The surface covered by this 68-residue minibinder belongs to an ArsR family transcriptional regulator from Propionibacteriales. It centers on a short loop and the helix that follows, where threonines, a proline and two histidines lie beside a group of lysine and arginine side chains. All the structures and outcomes below came from computation, so they are plausible predictions that no experiment has checked.

Target sequence: MPKPLPVIELAPAGGACCAPLADAPLTAEQAEELAVRLKAIADPTRLRLLSLMLASPGMQACTCDLTEPLGLTQPTITHHLRKLAAAGLVVPERRVGNFTYYRVVSDALTGLAGIFAPVTAT

Starting binder sequence: SKREAFEKYKKDLLADMKDDLKDFDKQFDEGAGDKNSPEYKEMKKMEKSMIIEDYMSDLEDGEKEYLQ

Backbone model:
């Protein structure tokens, strides 16, 4: 890999990118892309962070609002959000002073949630 | 070559870590607290260590994938 795992600028996550695994065998490229997203969420802190954001209006949160519920400092939260953003799961939306609002990329999560769906019939 | 591709990946990953740690230092030092206290210094060191470990885990995974 000639650079860090790619920043996801791609086809819509809810369609072609993240079909259920049962639909067809993954190509090597598809498996790598999926693994990037799965590795980014395979962390207890990042799972809690996503859970809080998904429960929030607009699926977004300010870094300032995430410190208390997680018991983490803002710079640590910023680190985790950068890891999620690199995987295309959240995006920075706007800044207010030193605080940044991040929003969940819902199509990316919906696609990810559907990959394990059982397909017993067409 | 595979080695050249991994060297580039490693270089880019470590550059990302450097930027992340620089932002961490800035934001942590802008926060409240007695910067001279042992508790403040230990907390900063521990949280910084967690960030480094997160990047090192990614590097280790990439090394395995590249060499396979």
């Amino acid at each position: 890999m000639p650079k860090p795992l790619p920043v996801i600028e791609l086809a819509p996550a809810g369609g072609a990118c993240c079909a259920p695994l049962a639909d067809a065998p993954l190509t090597a490229e598809q498996a790598e892309e999926l693994a990037v997203r799965l590795k980014a969420i395979a962390d207890p802190t990042r799972l809690r962070l996503l859970s809080l954001m998904l429960a929030s209006p607009g699926m977004q949160a300010c870094t300032c609002d995430l410190t208390e519920p997680l018991g983490l400092t803002q710079p640590t939260i910023t680190h985790h959000l950068r890891k999620l953003a690199a995987a295309g799961l959240v995006v920075p939306e706007r800044r207010v002073g030193n605080f940044t609002y991040y929003r969940v990329v819902s199509d990316a999560l919906t696609g990810l949630a559907g990959i394990f769906a059982p397909v017993t019939a067409t | 070559s595979k080695r050249e591709a991994f060297e580039k990946y490693k270089k880019d990953l470590l550059a990302d870590m450097k930027d992340d740690l620089k932002d961490f230092d800035k934001q942590f030092d802008e926060g409240a607290g007695d910067k001279n206290s042992p508790e403040y210094k230990e907390m900063k060191k521990m949280e910084k260590s967690m960030i480094i470990e997160d990047y090192m885990s990614d590097l280790e995974d990439g090394e395995k994938e590249y060499l396979q």

At the start, the binder's first helix laid F24, Q27 and F28 against target P75. Its second helix ran from E47, at target T73 and T76, past I51 at target H79, to D54, D58 and E65, which paired with target R46, K83 and K39. Each design was built on the parent sequence, meaning the best one up to that point.

F24A/E30A, both in the first helix, was predicted to weaken binding. Binder F24 had rested against target P75, and binder E30 had hydrogen-bonded to target N98. The design could not be placed reliably on the target. Trimming both side chains may have removed useful contact, but the cost could not be assigned to either alone.

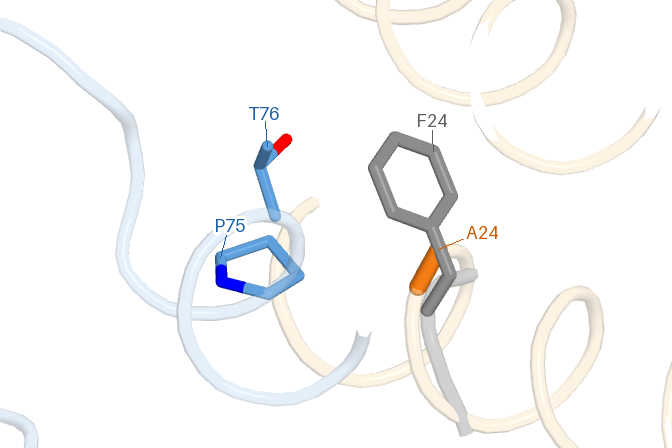
F24A overlaid on the parent's pose near target P75 and T76, with the old side chain gray, the new one orange and target residues blue. Only one of the repeated predictions is pictured each time, with dashes for its possible hydrogen bonds; the discussion ignores those that don't recur across predictions.

D16E/F24L/D54Y was disfavored by the calculation. Binder D16 had no lasting partner and F24 lay against target P75, while binder D54 formed a salt bridge with target R46 and a hydrogen bond with target H79. No dependable complex emerged. Replacing that small acid with a bulky, neutral ring is a plausible cause, although two other changes came with it.

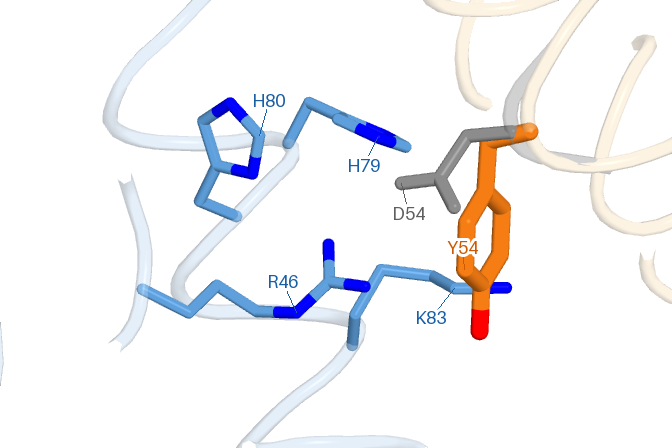
D54Y overlaid on the parent's pose, among target R46, H79, H80 and K83.

With L13F/E47D, predicted affinity fell. Binder L13 in the first helix made no regular contact, but E47 in the second hydrogen-bonded to target T73 and T76. Aspartate keeps the charge while being one carbon shorter, so it may have struggled to reach those hydroxyls. The modelled placement was too uncertain to confirm this.

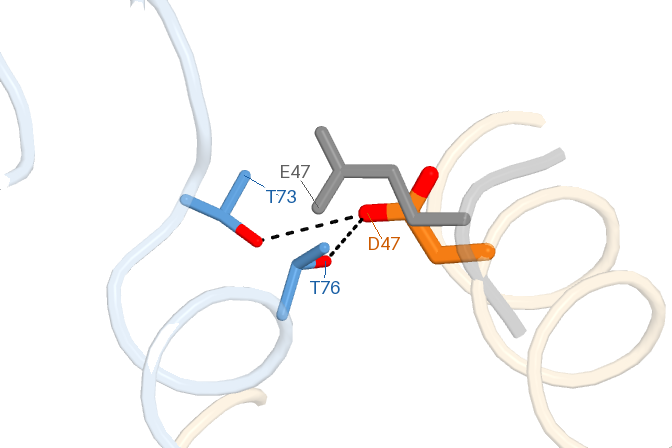
E47D beside target T73 and T76.

D20Q/D58R was predicted to be deleterious. Binder D20 had leaned on target H79 and hydrogen-bonded to it, and binder D58 had formed a salt bridge with target K83. An arginine facing that lysine would turn attraction into repulsion, a reasonable explanation that could not be checked because the design found no clear binding position.

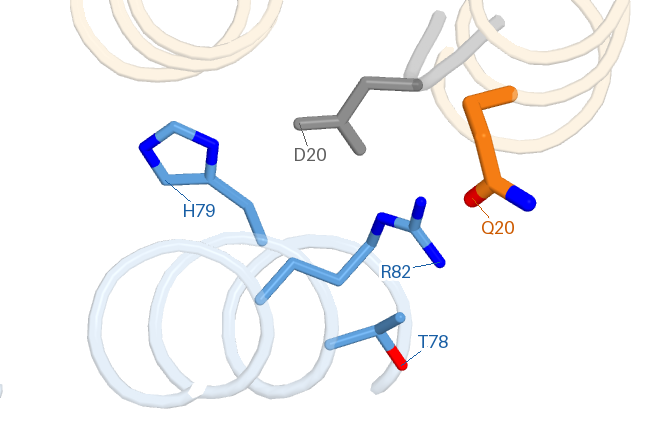
D20Q with target T78, H79 and R82.

M43Q/K64R, both in the second helix, was predicted to strengthen binding greatly. Binder M43 had only grazed target T73, whereas the new glutamine hydrogen-bonded to the backbone of target G71. An amide suits an exposed loop backbone because it can both donate and accept hydrogen bonds. Binder position 64 had no consistent partner before or after, which suggests, without proving, that Q43 mattered more.

The binder also shifted. Its M46 and E47 came against target L72, and its E47 gained a hydrogen bond to the backbone of target T73, while binder D20 and D23 let go of target H79 and R82. This design became the parent sequence.

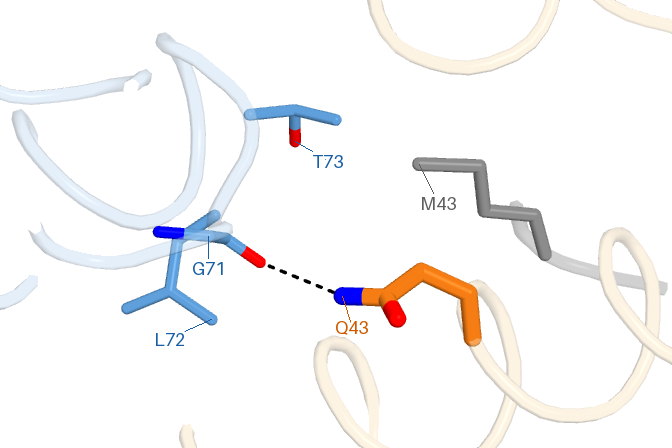
M43Q next to target G71, L72 and T73.

Predicted affinity fell sharply with M50F/D54E. In the parent sequence, binder M50 sat against target L72 and H80, and binder D54, a turn further along the second helix, engaged target R46, H79 and K83. The design had no trustworthy placement. A rigid ring and a longer acid may each have fitted poorly, even though the hydrophobic character and the charge were preserved.

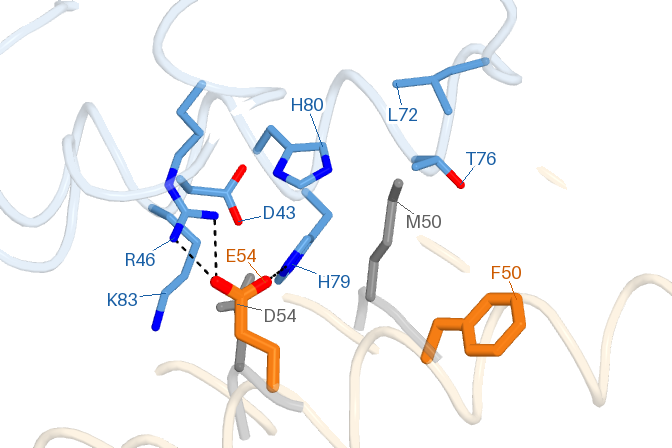
D54E and M50F amid target D43, R46, L72, T76, H79, H80 and K83.

The calculation strongly disfavored D54Y/S57A. Binder S57 had not been in regular contact with the target, so suspicion fell mainly on the tyrosine, which could not replace the aspartate's salt bridge to target R46. As with the earlier design carrying D54Y, the binding position was left unresolved.

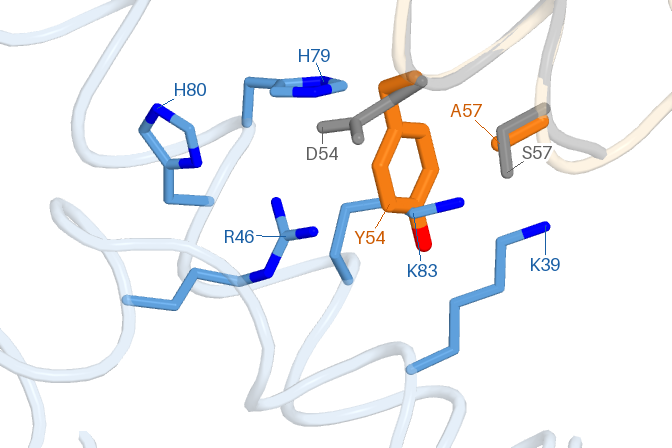
D54Y and S57A superimposed on the parent's pose, with target K39, R46, H79, H80 and K83.

D20E/F28M/K48L was predicted to be advantageous. In the first helix, D20 had merely brushed target R82, but the longer E20 lay against target H79 and hydrogen-bonded to it. Binder M28 kept the phenylalanine's contact with target T73, and position 48 in the second helix stayed out of the interface. Contacts from binder M46 to target L72 and from binder D61 to target K39 were lost. The glutamate's extra reach is an appealing explanation, but it was not tested alone. All three changes were carried forward.

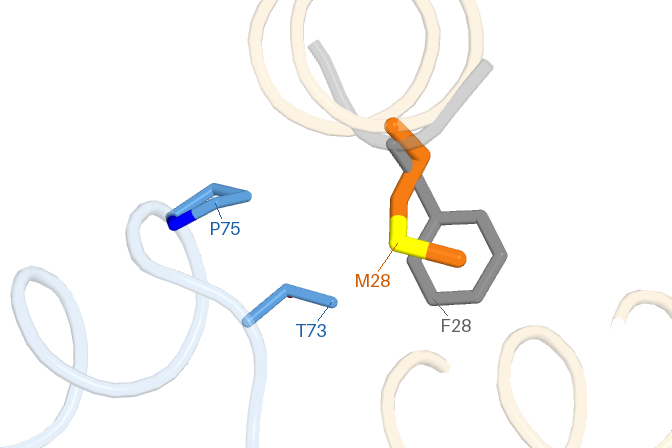
F28M alongside target T73 and P75.

D54F/Y55F/D58G was predicted to be severely damaging. Binder Y55 had only skimmed target H79, but binder D54 and D58 had supplied salt bridges to target R46 and K83. No convincing complex was modelled. Removing D54 would have relieved its closeness to the like-charged target D43, yet any such relief was apparently outweighed. Both acids facing the basic patch were gone, and glycine also tends to loosen a helix.

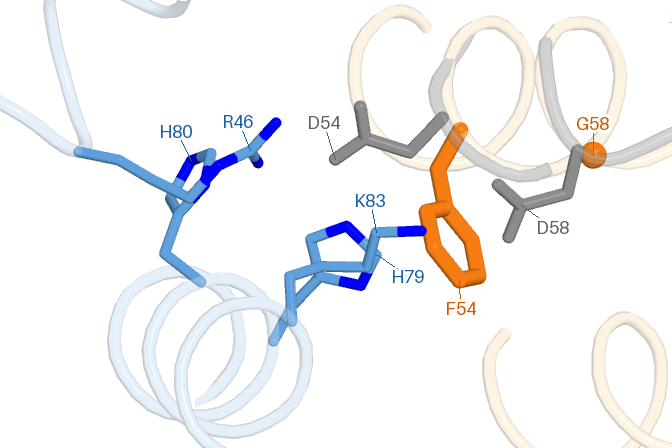
D54F and D58G placed on the parent's pose, near target R46, H79, H80 and K83.

The predicted effect of D16E/D23E/Q27L was neutral. Binder positions 16 and 23 had no lasting target partner with either acid, and L27 rested on target P75 as the glutamine had, suggesting that this contact did not need an amide. Binder D61 regained contact with target K39 without evident benefit. The parent sequence was kept.

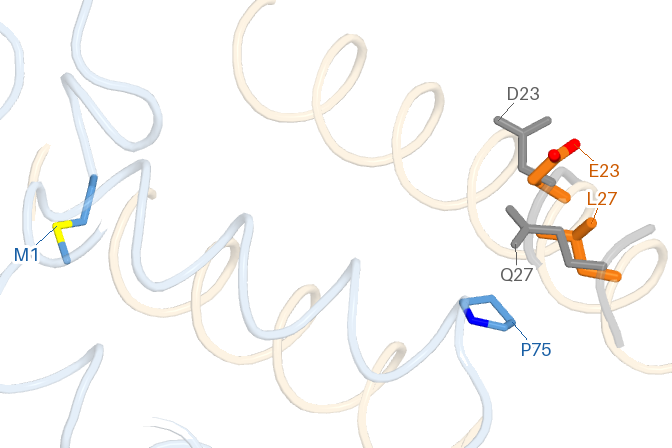
Q27L and D23E with target M1 and P75.

For Q27A/D54E, predicted affinity dropped steeply. Binder Q27 had touched target P75, and binder D54 had held target R46 and H79. The new contacts could not be determined. This was the second large loss involving D54E, hinting that the acid's length mattered as well as its charge, though each time another interface residue changed too.

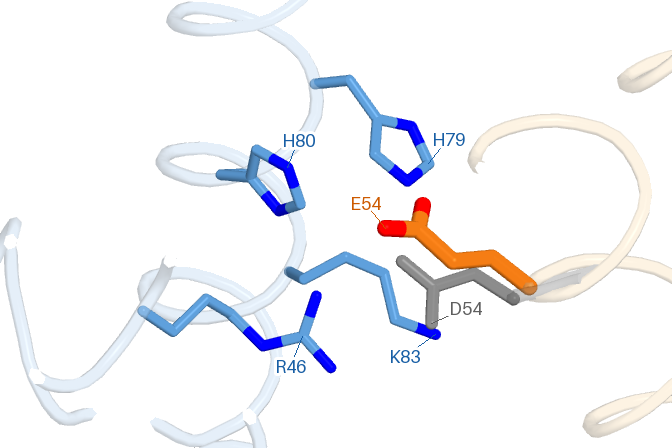
D54E overlaid on the parent's pose beside target R46, H79, H80 and K83.

D16P/D23P was predicted to weaken binding. Neither binder position engaged the target consistently before or after, and binder Y55 even gained contact with target H79, so the contacts did not explain the result. Proline lacks the backbone amide hydrogen that a helix relies on, and two of them may have destabilized the first helix.

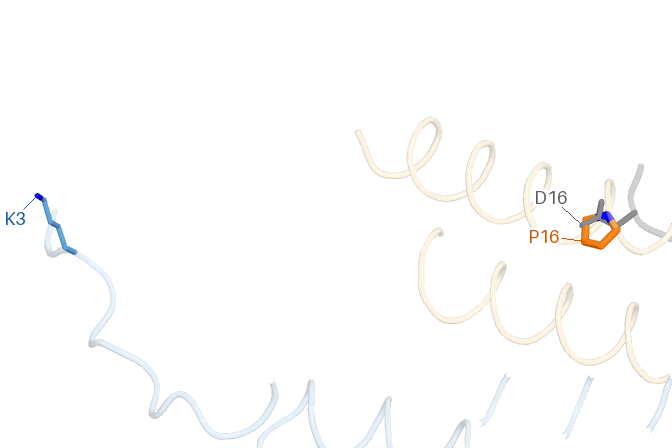
D16P shown with target K3.

F24A/E42A was favored by the calculation. Despite its size, binder A24 still touched target P75, while position 42 in the second helix remained without a partner. The binder shifted so that its M28 also reached target P75, and its E20 stopped lying against target H79 but kept the hydrogen bond.

A smaller residue may have let the first helix settle differently around the proline. F24A had been disfavored earlier, but together with E30A and on a different parent sequence, so either the companion change or the background could account for the difference. Both new alanines joined the parent sequence.

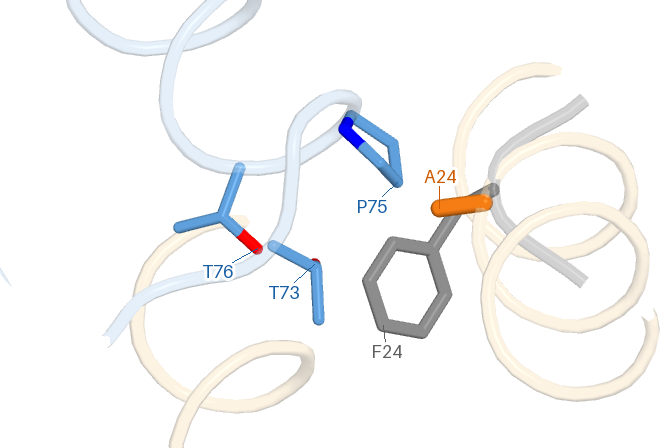
F24A near target T73, P75 and T76.

I51L/D54S was predicted to be highly deleterious. Binder L51 kept the isoleucine's contact with target H79 and added target T76. Binder S54 still touched and hydrogen-bonded to target H79, but lost the salt bridge to target R46 and the contact with target K83. Elsewhere, binder E20 and Y55 closed in on target H79, and binder M50 parted from target H80. The likeliest reading is that added contact around H79 could not make up for the missing charge pair, although the leucine may have contributed to the loss.

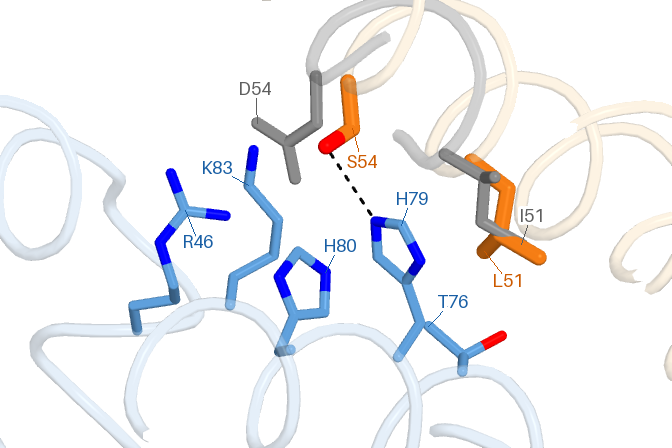
D54S and I51L among target R46, T76, H79, H80 and K83.

With E47L/E65G, predicted affinity fell a long way. Binder E47 had hydrogen-bonded to target T73, through both backbone and side chain, and to target T76. Leucine cannot make those bonds and simply lay against target P75 and T76. The binder moved, and although its M50 gained target H79, its A24, Q43 and M50 lost target P75, G71 and L72, respectively. E65G removed an acid near target E32, leaving only a glancing contact, but that did not rescue the design. E47 probably helped hold the binder in register with the loop.

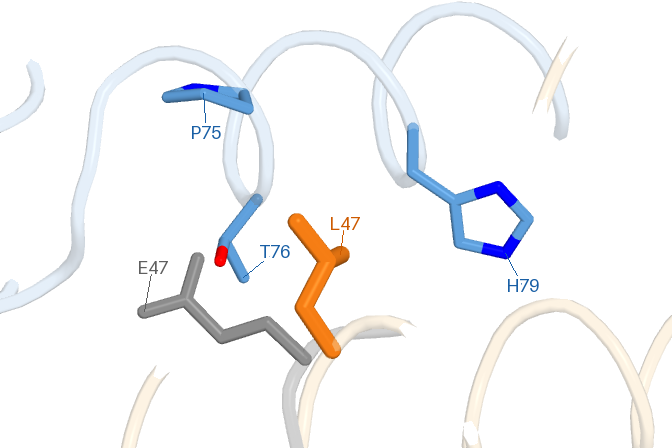
E47L with the old binder laid onto the new pose, beside target P75, T76 and H79.

E20K/M50F was heavily disfavored by the calculation. Binder E20 had hydrogen-bonded to target H79, and binder M50 had nestled against target L72 and H80. No reliable arrangement was found. The lysine brought positive charge toward an already basic surface, and a second large loss involving M50F suggested that a flexible chain fitted there better than a ring. Neither effect was isolated.

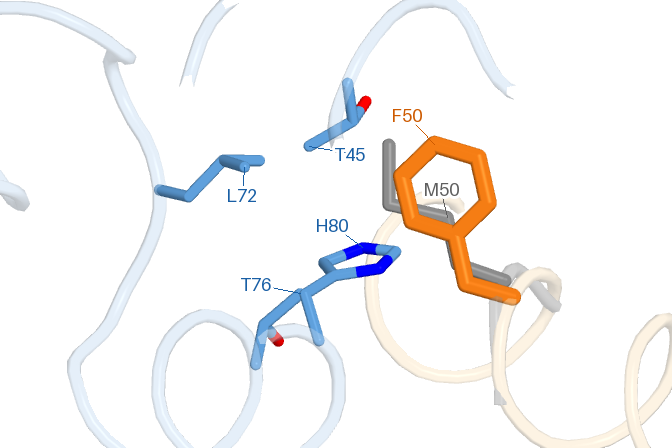
M50F superimposed on the parent's pose, with target T45, L72, T76 and H80.

E47L/D61Q was predicted to weaken binding drastically. It removed both the carboxylate that bonded to target T73 and T76 and the charge with which binder D61 paired with target K39. The resulting placement was uncertain, but losing polar anchors at two well-separated points on the second helix would plausibly explain the outcome.

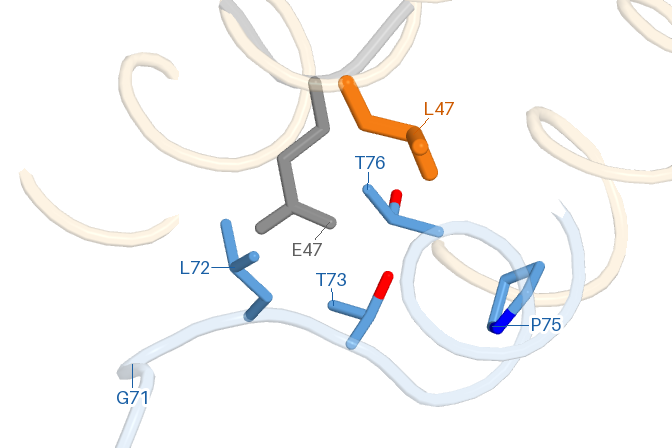
E47L placed on the parent's pose near target G71, L72, T73, P75 and T76.

The best design overall was the one produced by F24A/E42A, which carried D20E/F24A/F28M/E42A/M43Q/K48L/K64R relative to the start. It was strongly favored over the starting binder by the calculation, and its interface was modelled with confidence.

Final binder sequence: SKREAFEKYKKDLLADMKDELKDADKQMDEGAGDKNSPEYKAQKKMELSMIIEDYMSDLEDGEREYLQ

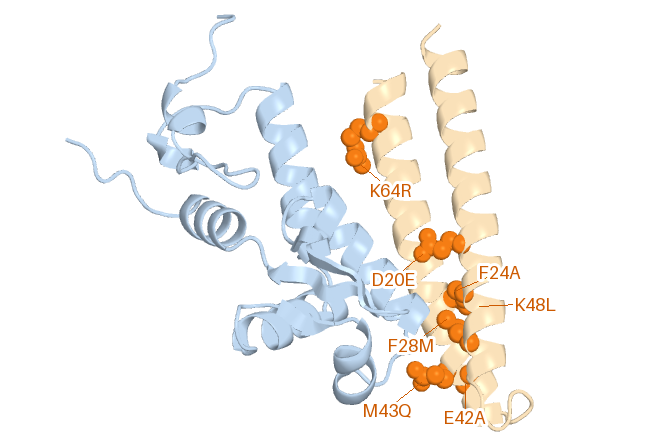
The final complex, with the target pale blue, the binder pale orange and the side chains that differ from the start as orange spheres.

For this target, the predictions favored a binder anchored by well-placed polar groups on its second helix. At the target's loop, that meant glutamine at binder position 43 for the G71 backbone and glutamate at 47 for T73 and T76. At the basic patch, it meant aspartates at binder positions 54, 58 and 61, facing target R46, K83 and K39. Between these anchors, binder M50 and I51 provided nonaromatic, hydrophobic contact with target L72, H80 and H79. On the first helix, the favored combination was glutamate at 20 for target H79, with alanine at 24, glutamine or leucine at 27 and methionine at 28 around target P75.

Because the changes always came in groups, these individual preferences remain inferences. The predictions argued most consistently against replacing binder E47 or D54, even with the other acid. They also disfavored designs with an aromatic ring at binder position 50, a positive charge at 20 or 58, or prolines within the first helix.